Substitutions in a nanobody directed at a PBS lyase

The target is a PBS lyase from Methanomicrobiales, or possibly one domain of it. The site is a largely helical surface on which aromatic and aliphatic side chains lie among charged ones. The binder is a nanobody, with three binding loops (CDR1, CDR2 and CDR3) on a supporting framework.

Target sequence: MPTKIQRGDEMPKASPEKERIEYLISLLRVSDIDTRWRAARTLAGLGDIALSPLLSRVYDDDDNVRLLSIWALGRMGDLRAADAVSRCRDDDNHFVKMASEGAVSRLSR

Starting nanobody sequence: QVQLQESGGGLVQPGGSLRLSCAASGTTLSLFAMGWYRQAPGKERELVASIDMEGRTKYAESVEGRFTISRDNVKNTLYLQMNSLKPEDTAMYYCRDVVENSWGQGTQVTVSS

Predicted starting complex, target first:
Amino acid sequence: MPTKIQRGDEMPKASPEKERIEYLISLLRVSDIDTRWRAARTLAGLGDIALSPLLSRVYDDDDNVRLLSIWALGRMGDLRAADAVSRCRDDDNHFVKMASEGAVSRLSR
Amino acid sequence: QVQLQESGGGLVQPGGSLRLSCAASGTTLSLFAMGWYRQAPGKERELVASIDMEGRTKYAESVEGRFTISRDNVKNTLYLQMNSLKPEDTAMYYCRDVVENSWGQGTQVTVSS
């Protein structure tokens, strides 16, 4: 089968790190509970490079994605997330609210 | 952080029942995702049942219809009701906080005539 190659005038190619982060974020919504939480823990451990991607997911339509992203931001401990996670205390989902309060607490230390 | 203590294991005859309990203490985040796992001698630890934040449950095919996971958020306790027990259910059973990846010490279940 012939392979088609994207034109060179596209936006810069995603780095391997960015591709990995997007893959991990895609796992936050899967049905398998072990897979979701392993991905969340992994994202939290990546630190700085996962900050903006996680921040972009705190308003996702999927409750699991919001909850796990907020949890990961709190565990990461980067104060740049403080305002965003604080606003998530207004979420209509009870468990997302709980995760937001926990993340605020962790970031306040 | 999260401390888990299982109880309720023991020796039971085939066809019998047991109810396992797991008392959890620590942060409320331990309640988002909990599970029961088991490990028979010489085998890998396997998922038996899990329960998520919305109460959705998942079971290993070998136990579906016979085991029931539940939790009491007021008592902060996870349960596994095990009915119609078979010798192949013999294993060490572990409670797990899936969020923190924390494990209890385990409780032995032995199904033998």

Residues are numbered sequentially along each chain, not by an antibody scheme. All structures and changes in binding described here are computed rather than measured. Each design alters the parent sequence, meaning the best nanobody found so far, and is compared with it.

The first design combines M53H and G55D in CDR2. M53 rests against target D63, N64, L67 and F95, while G55 has no steady contact. One would expect this variant to bind more tightly than the starting nanobody. H53 keeps target L67 and F95, D55 makes no lasting contact, and binder S50 now meets target I33. A compact, polar ring may suit this partly polar patch, although either substitution could be responsible. Both enter the parent sequence.

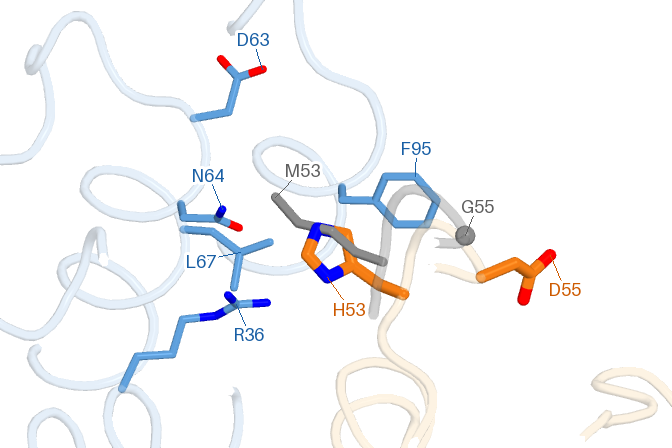
M53H and G55D near target R36, D63, N64, L67 and F95, with old side chains in gray, new ones in orange and target residues in blue. In every panel, a dashed line is a polar contact in that particular model; the text goes by what most predictions agree on, which may be fewer bonds.

In CDR3, R96G and V98G remove two side chains. R96 forms a salt bridge with target D34 and lies near target R41; V98 touches target I33 and W37, and its backbone hydrogen-bonds to that same R41. Predicted binding deteriorates sharply, and no reliable pose emerges. Glycine supplies neither charge nor a nonpolar side chain, and may also loosen the loop.

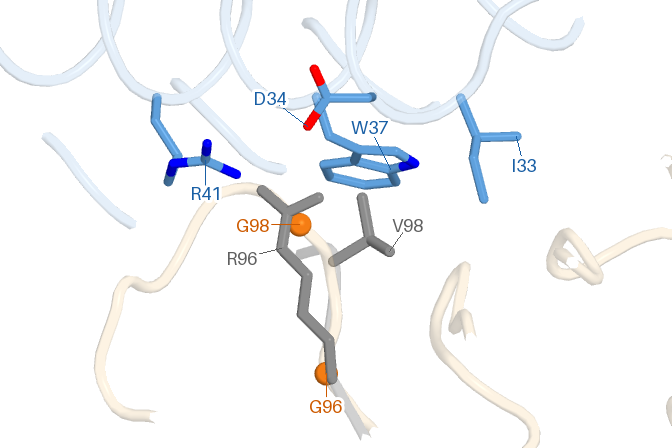
R96G and V98G laid onto the parent pose, with target I33, D34, W37 and R41.

H53L replaces the histidine lying against target L67 and F95. For binding, this substitution is predicted to be strongly detrimental. L53 retains only target F95. Since nothing else is substituted, hydrophobicity alone seems insufficient here, and the flat shape or polarity of histidine probably matters.

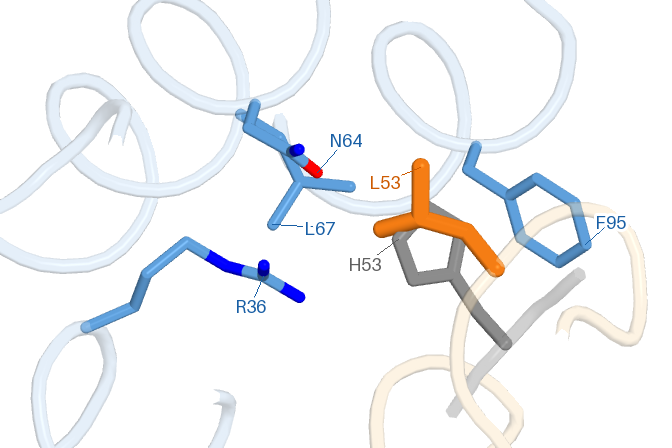
H53L with target R36, N64, L67 and F95.

The next design pairs F32M in CDR1 with H53M. F32 sits among target W37, L67, F95 and A99, and H53 shares the leucine and phenylalanine. The variant is expected to bind far more weakly than the parent sequence, and it cannot be placed with confidence. The starting nanobody forms an interface with M53, so suspicion falls on the lost F32 ring, though that change is not tested alone.

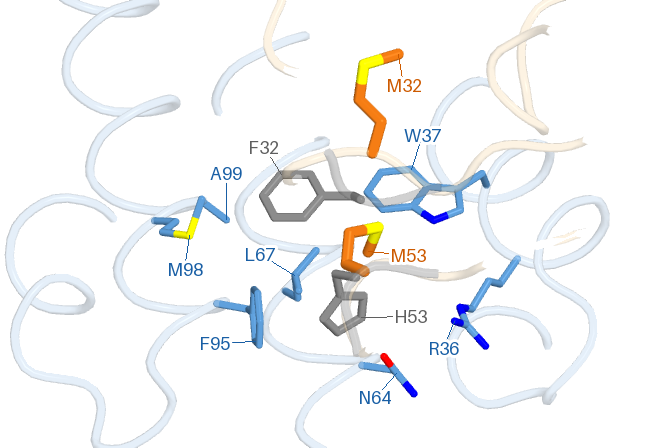
F32M and H53M laid onto the parent pose, with target W37, L67, F95 and A99.

L29W enlarges a CDR1 residue that has no steady contact with the target. Modelled binding remains comparable, and the parent sequence is kept. W29 reaches target A99 and G102, while contact with target I33 passes from binder A33 and S50 to D52. Binder R56 also approaches target R36, a like charge. These gains and losses may cancel.

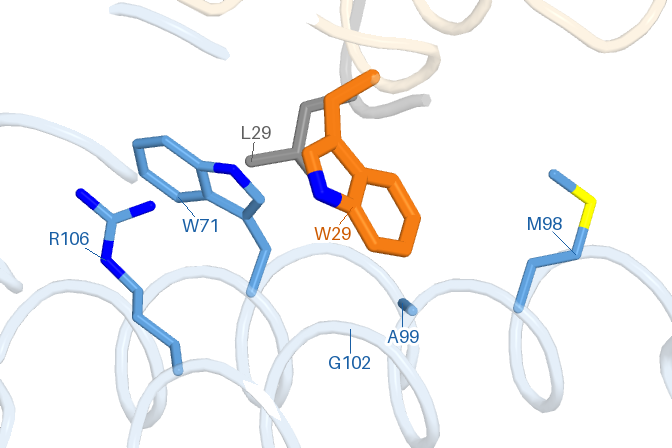
L29W with target W71, M98, A99, G102 and R106.

F32I and H53Y alter the two rings that share target L67 and F95, the first of which also touches target W37 and A99. The prediction is that the pair is highly detrimental. Y53 keeps its predecessor's partners and hydrogen-bonds to target N64, as does binder R56, but I32 loses steady contact altogether. The shorter, branched isoleucine probably cannot span the surface that phenylalanine covers.

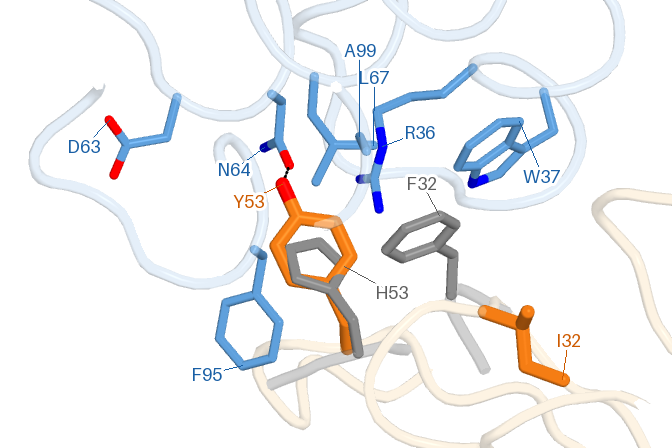
F32I and H53Y with target W37, N64, L67, F95 and A99.

Another design joins F32R to V98I. F32 occupies the nonpolar patch around target W37, L67 and F95, and V98 lies against target I33 and W37. One would expect much weaker binding, and the model finds no convincing arrangement. Burying a charge in that patch is a plausible cause, although the extra bulk of I98 may contribute.

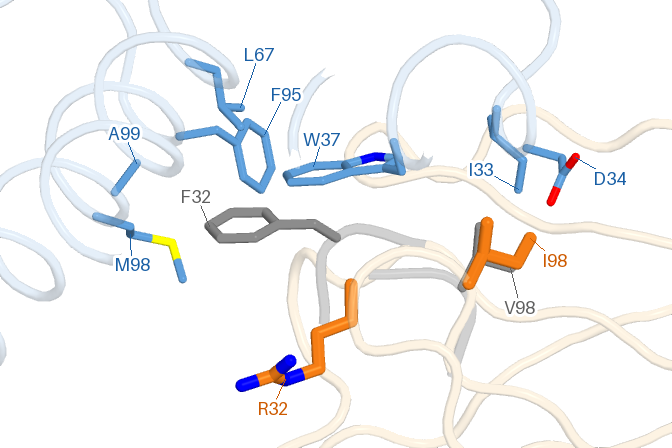
F32R and V98I laid onto the parent pose, with target I33, W37, L67 and F95.

R96F changes only the arginine that pairs with target D34 and sits near target R41. Computed binding falls steeply, leaving no dependable pose. Phenylalanine would relieve any repulsion from target R41 but cannot form the salt bridge, which suggests that the pairing is worth more than the nearby like charge costs.

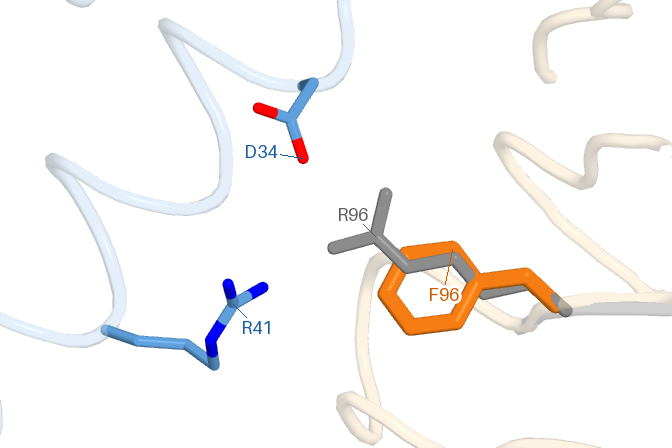
R96F laid onto the parent pose, with target D34 and R41.

L29I and E54M come next. L29 has no regular partner, and E54, in CDR2, lies close to the similarly charged target D63. Together they are predicted to be detrimental. Neither new side chain makes steady contact, while binder R56 nears target R36 and hydrogen-bonds to target N64. The contacts do not clearly explain the decline.

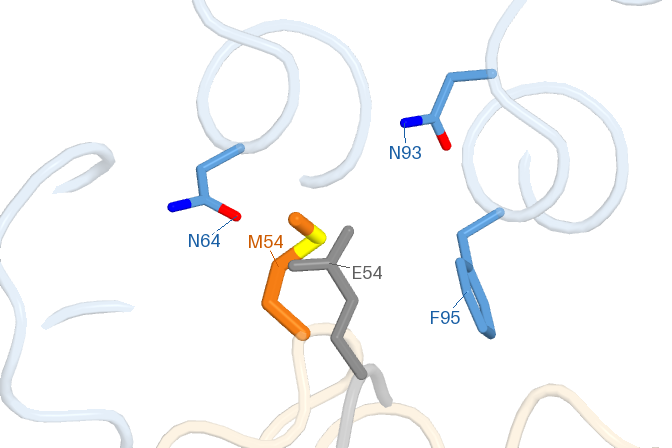
E54M with target N64, N93 and F95.

V98T and E100Q both fall in CDR3, where V98 touches target I33 and W37 and E100 forms a salt bridge with target R75. The variant is expected to bind much more weakly. The nanobody adopts a different pose, with T98 against target P12 and K13 and Q100 lacking a steady partner. Both substitutions roughly preserve shape, so the lost nonpolar character, the lost charge or both probably help hold the original pose.

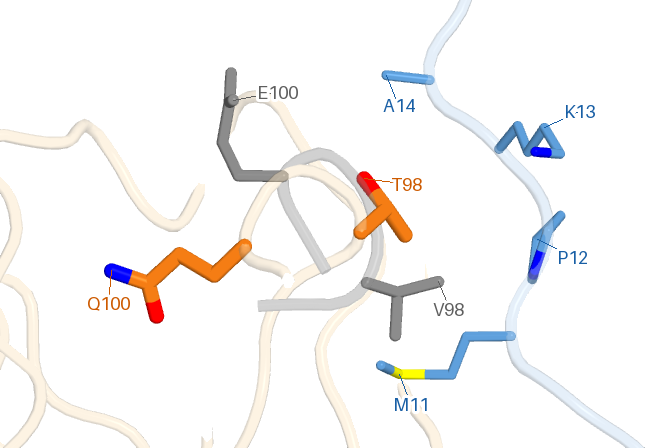
V98T and E100Q with target M11, P12, K13 and A14, the parent nanobody laid onto the new pose.

L29Q is combined with N101D in CDR3. L29 makes no lasting contact, whereas N101 rests on target R41. Predicted binding improves. Q29 hydrogen-bonds to target W71, and D101 stays against target R41, where a negative charge may be favorable even though no salt bridge is seen. Binder D52 takes over contact with target I33 from A33, S50 and V98. The contributions cannot be separated, and both substitutions join the parent sequence.

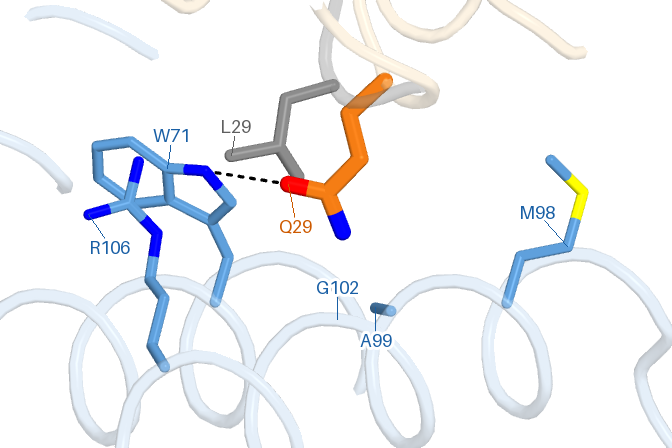
L29Q with target W71, M98, A99, G102 and R106.

Q29L and H53F replace two polar side chains. In the current parent sequence, Q29 hydrogen-bonds to target W71, and H53 does so to target N64 while touching L67 and F95. The combination is modelled as detrimental. L29 only grazes target M98, and F53 contacts target D63, N64, L67 and F95 but cannot hydrogen-bond through its side chain. Binder K58 also loses its salt bridge with target D32. Broader packing apparently fails to repay the lost polar interactions.

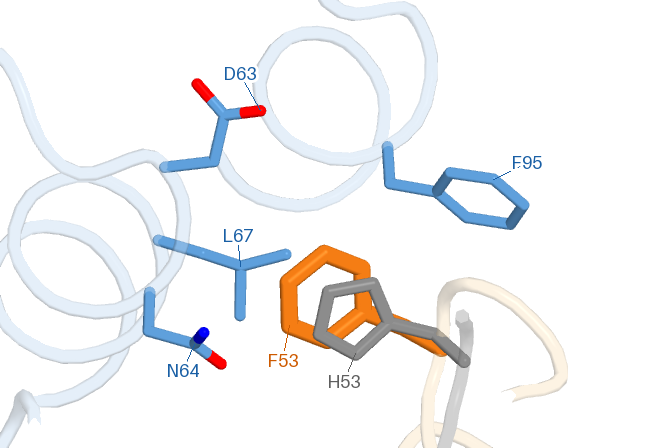
H53F with target D63, N64, L67 and F95.

S50D changes a CDR2 serine that only brushes target I33. One would expect this variant to bind more tightly than the parent sequence. D50 packs against target I33, binder V98 regains that residue, and binder L31 meets target M98. With no salt bridge from D50, the benefit may come from filling space better than serine does. S50D is carried forward.

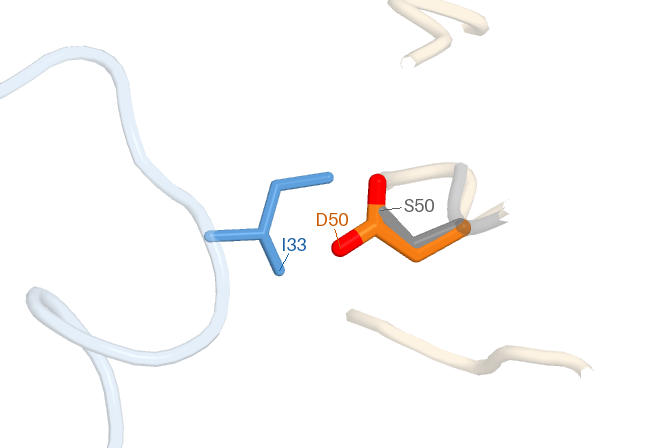
S50D with target I33.

D50I and E54Y remove two acidic groups, the first against target I33 and the second near target D63. Computed binding remains comparable, so the parent sequence stands. I50 touches target I33 and D34, while Y54 hydrogen-bonds to target D63 and N93 and reaches F95. Binder V98 loses target I33. The added contacts bring no net gain, and a charge at position 50 appears dispensable in this combination.

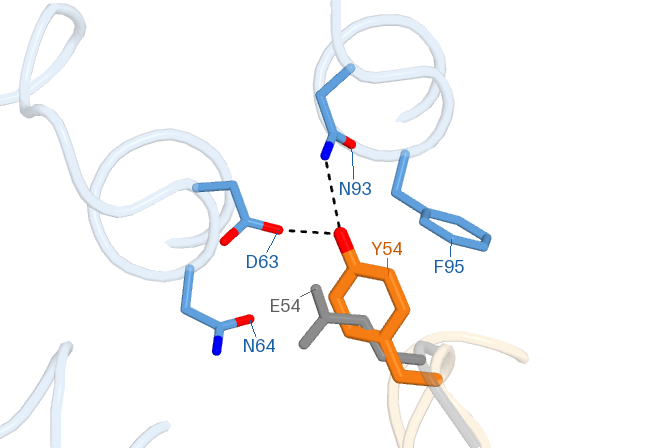
E54Y with target D63, N64, N93 and F95.

The next pair is D50N and V99A. D50 contacts target I33; V99, in CDR3, lies on target W37 and W71, with a backbone hydrogen bond to target R41. The predicted effect is neutral, and neither is adopted. N50 keeps target I33 and hydrogen-bonds to target D34, as does binder Y37. A99 in the binder still touches both tryptophans, but the backbone bond disappears, along with the contacts of binder Q29 and L31. New interactions may offset those lost.

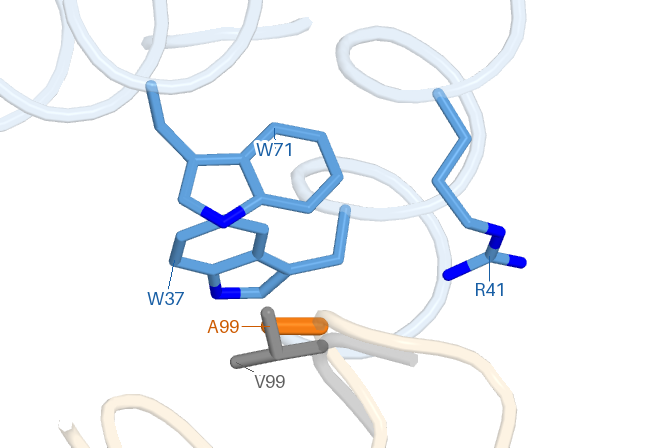
V99A with target W37, R41 and W71.

L31G removes a CDR1 side chain that rests on target F95 and M98. The variant is expected to bind about as tightly as the parent sequence, which is retained. G31 makes no steady contact, so the leucine's packing seems to contribute little.

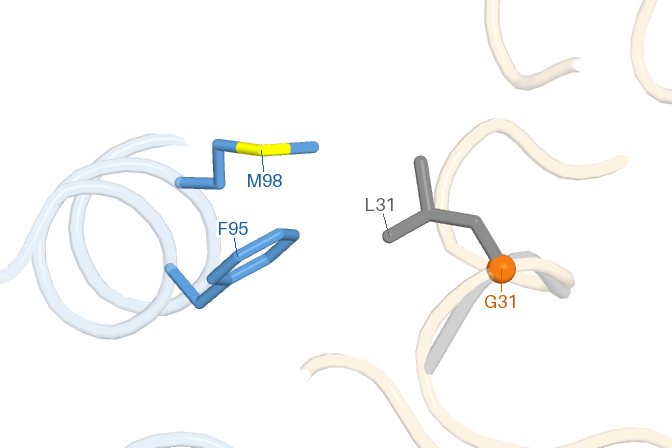
L31G with target F95 and M98.

L31I and A33W alter the residues flanking binder F32. L31 touches target F95 and M98, and A33 touches target W37. Modelled binding deteriorates greatly. W33 still meets target W37, but the pose shifts, I31 has no steady partner, and binder Q29 and V98 lose target W71 and I33, respectively. Because position 31 tolerates glycine, crowding by tryptophan is the likelier cause, though it is not isolated.

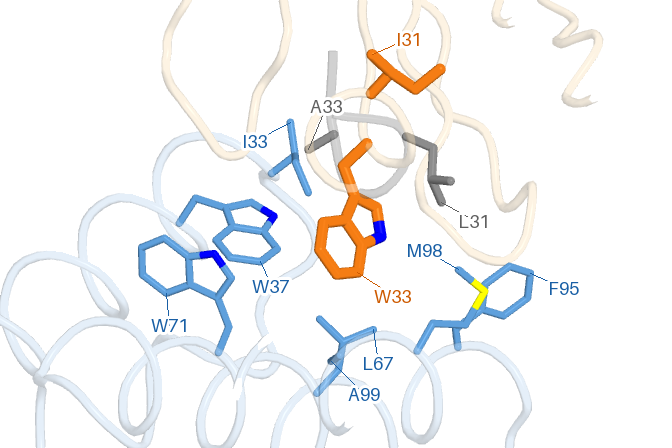
L31I and A33W with target I33, W37, L67, W71, F95 and M98.

The best design overall carries L29Q, S50D, M53H, G55D and N101D. It is predicted to bind far better than the starting nanobody, and its interface is modelled with confidence.

Final nanobody sequence: QVQLQESGGGLVQPGGSLRLSCAASGTTQSLFAMGWYRQAPGKERELVADIDHEDRTKYAESVEGRFTISRDNVKNTLYLQMNSLKPEDTAMYYCRDVVEDSWGQGTQVTVSS

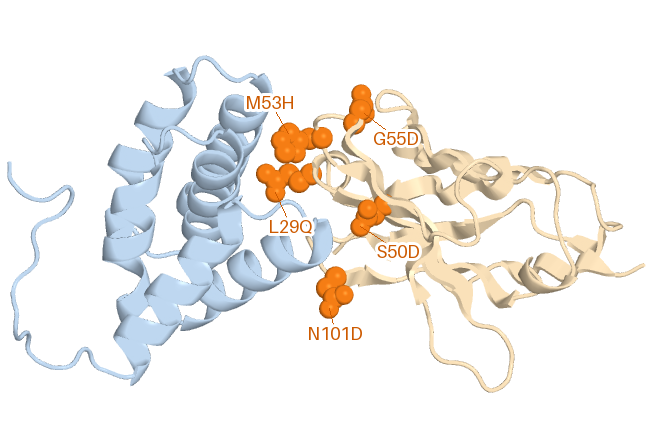
The final complex, with the target in pale blue, the nanobody in pale orange and side chains that differ from the start as orange spheres.

The predictions favor a binder that covers the target's nonpolar patch and pairs with the charges around it. Binder F32 supplies an aromatic ring against target W37, L67 and F95, with a small residue beside it at position 33. Histidine is preferred at binder position 53, where it can both pack and hydrogen-bond to target N64. In CDR3, the favored arrangement has R96 paired with target D34, nonpolar V98 against target I33 and W37, and E100 paired with target R75. Single substitutions support H53 and R96 directly, whereas the case for the others rests on paired changes. Binder D52 and K58, never varied, form salt bridges with target R36 and D32.

Elsewhere in the binder, the predictions favor aspartate over serine at position 50, with asparagine and isoleucine comparable in the combinations tried, and they favor Q29 and D101 as a pair. Position 31 can do without its side chain. The changes they argue against are replacing F32 or R96, placing leucine at 53, adding bulk at 33, and making V98 polar while neutralizing E100. Extra contacts alone do not assure better predicted binding to this target.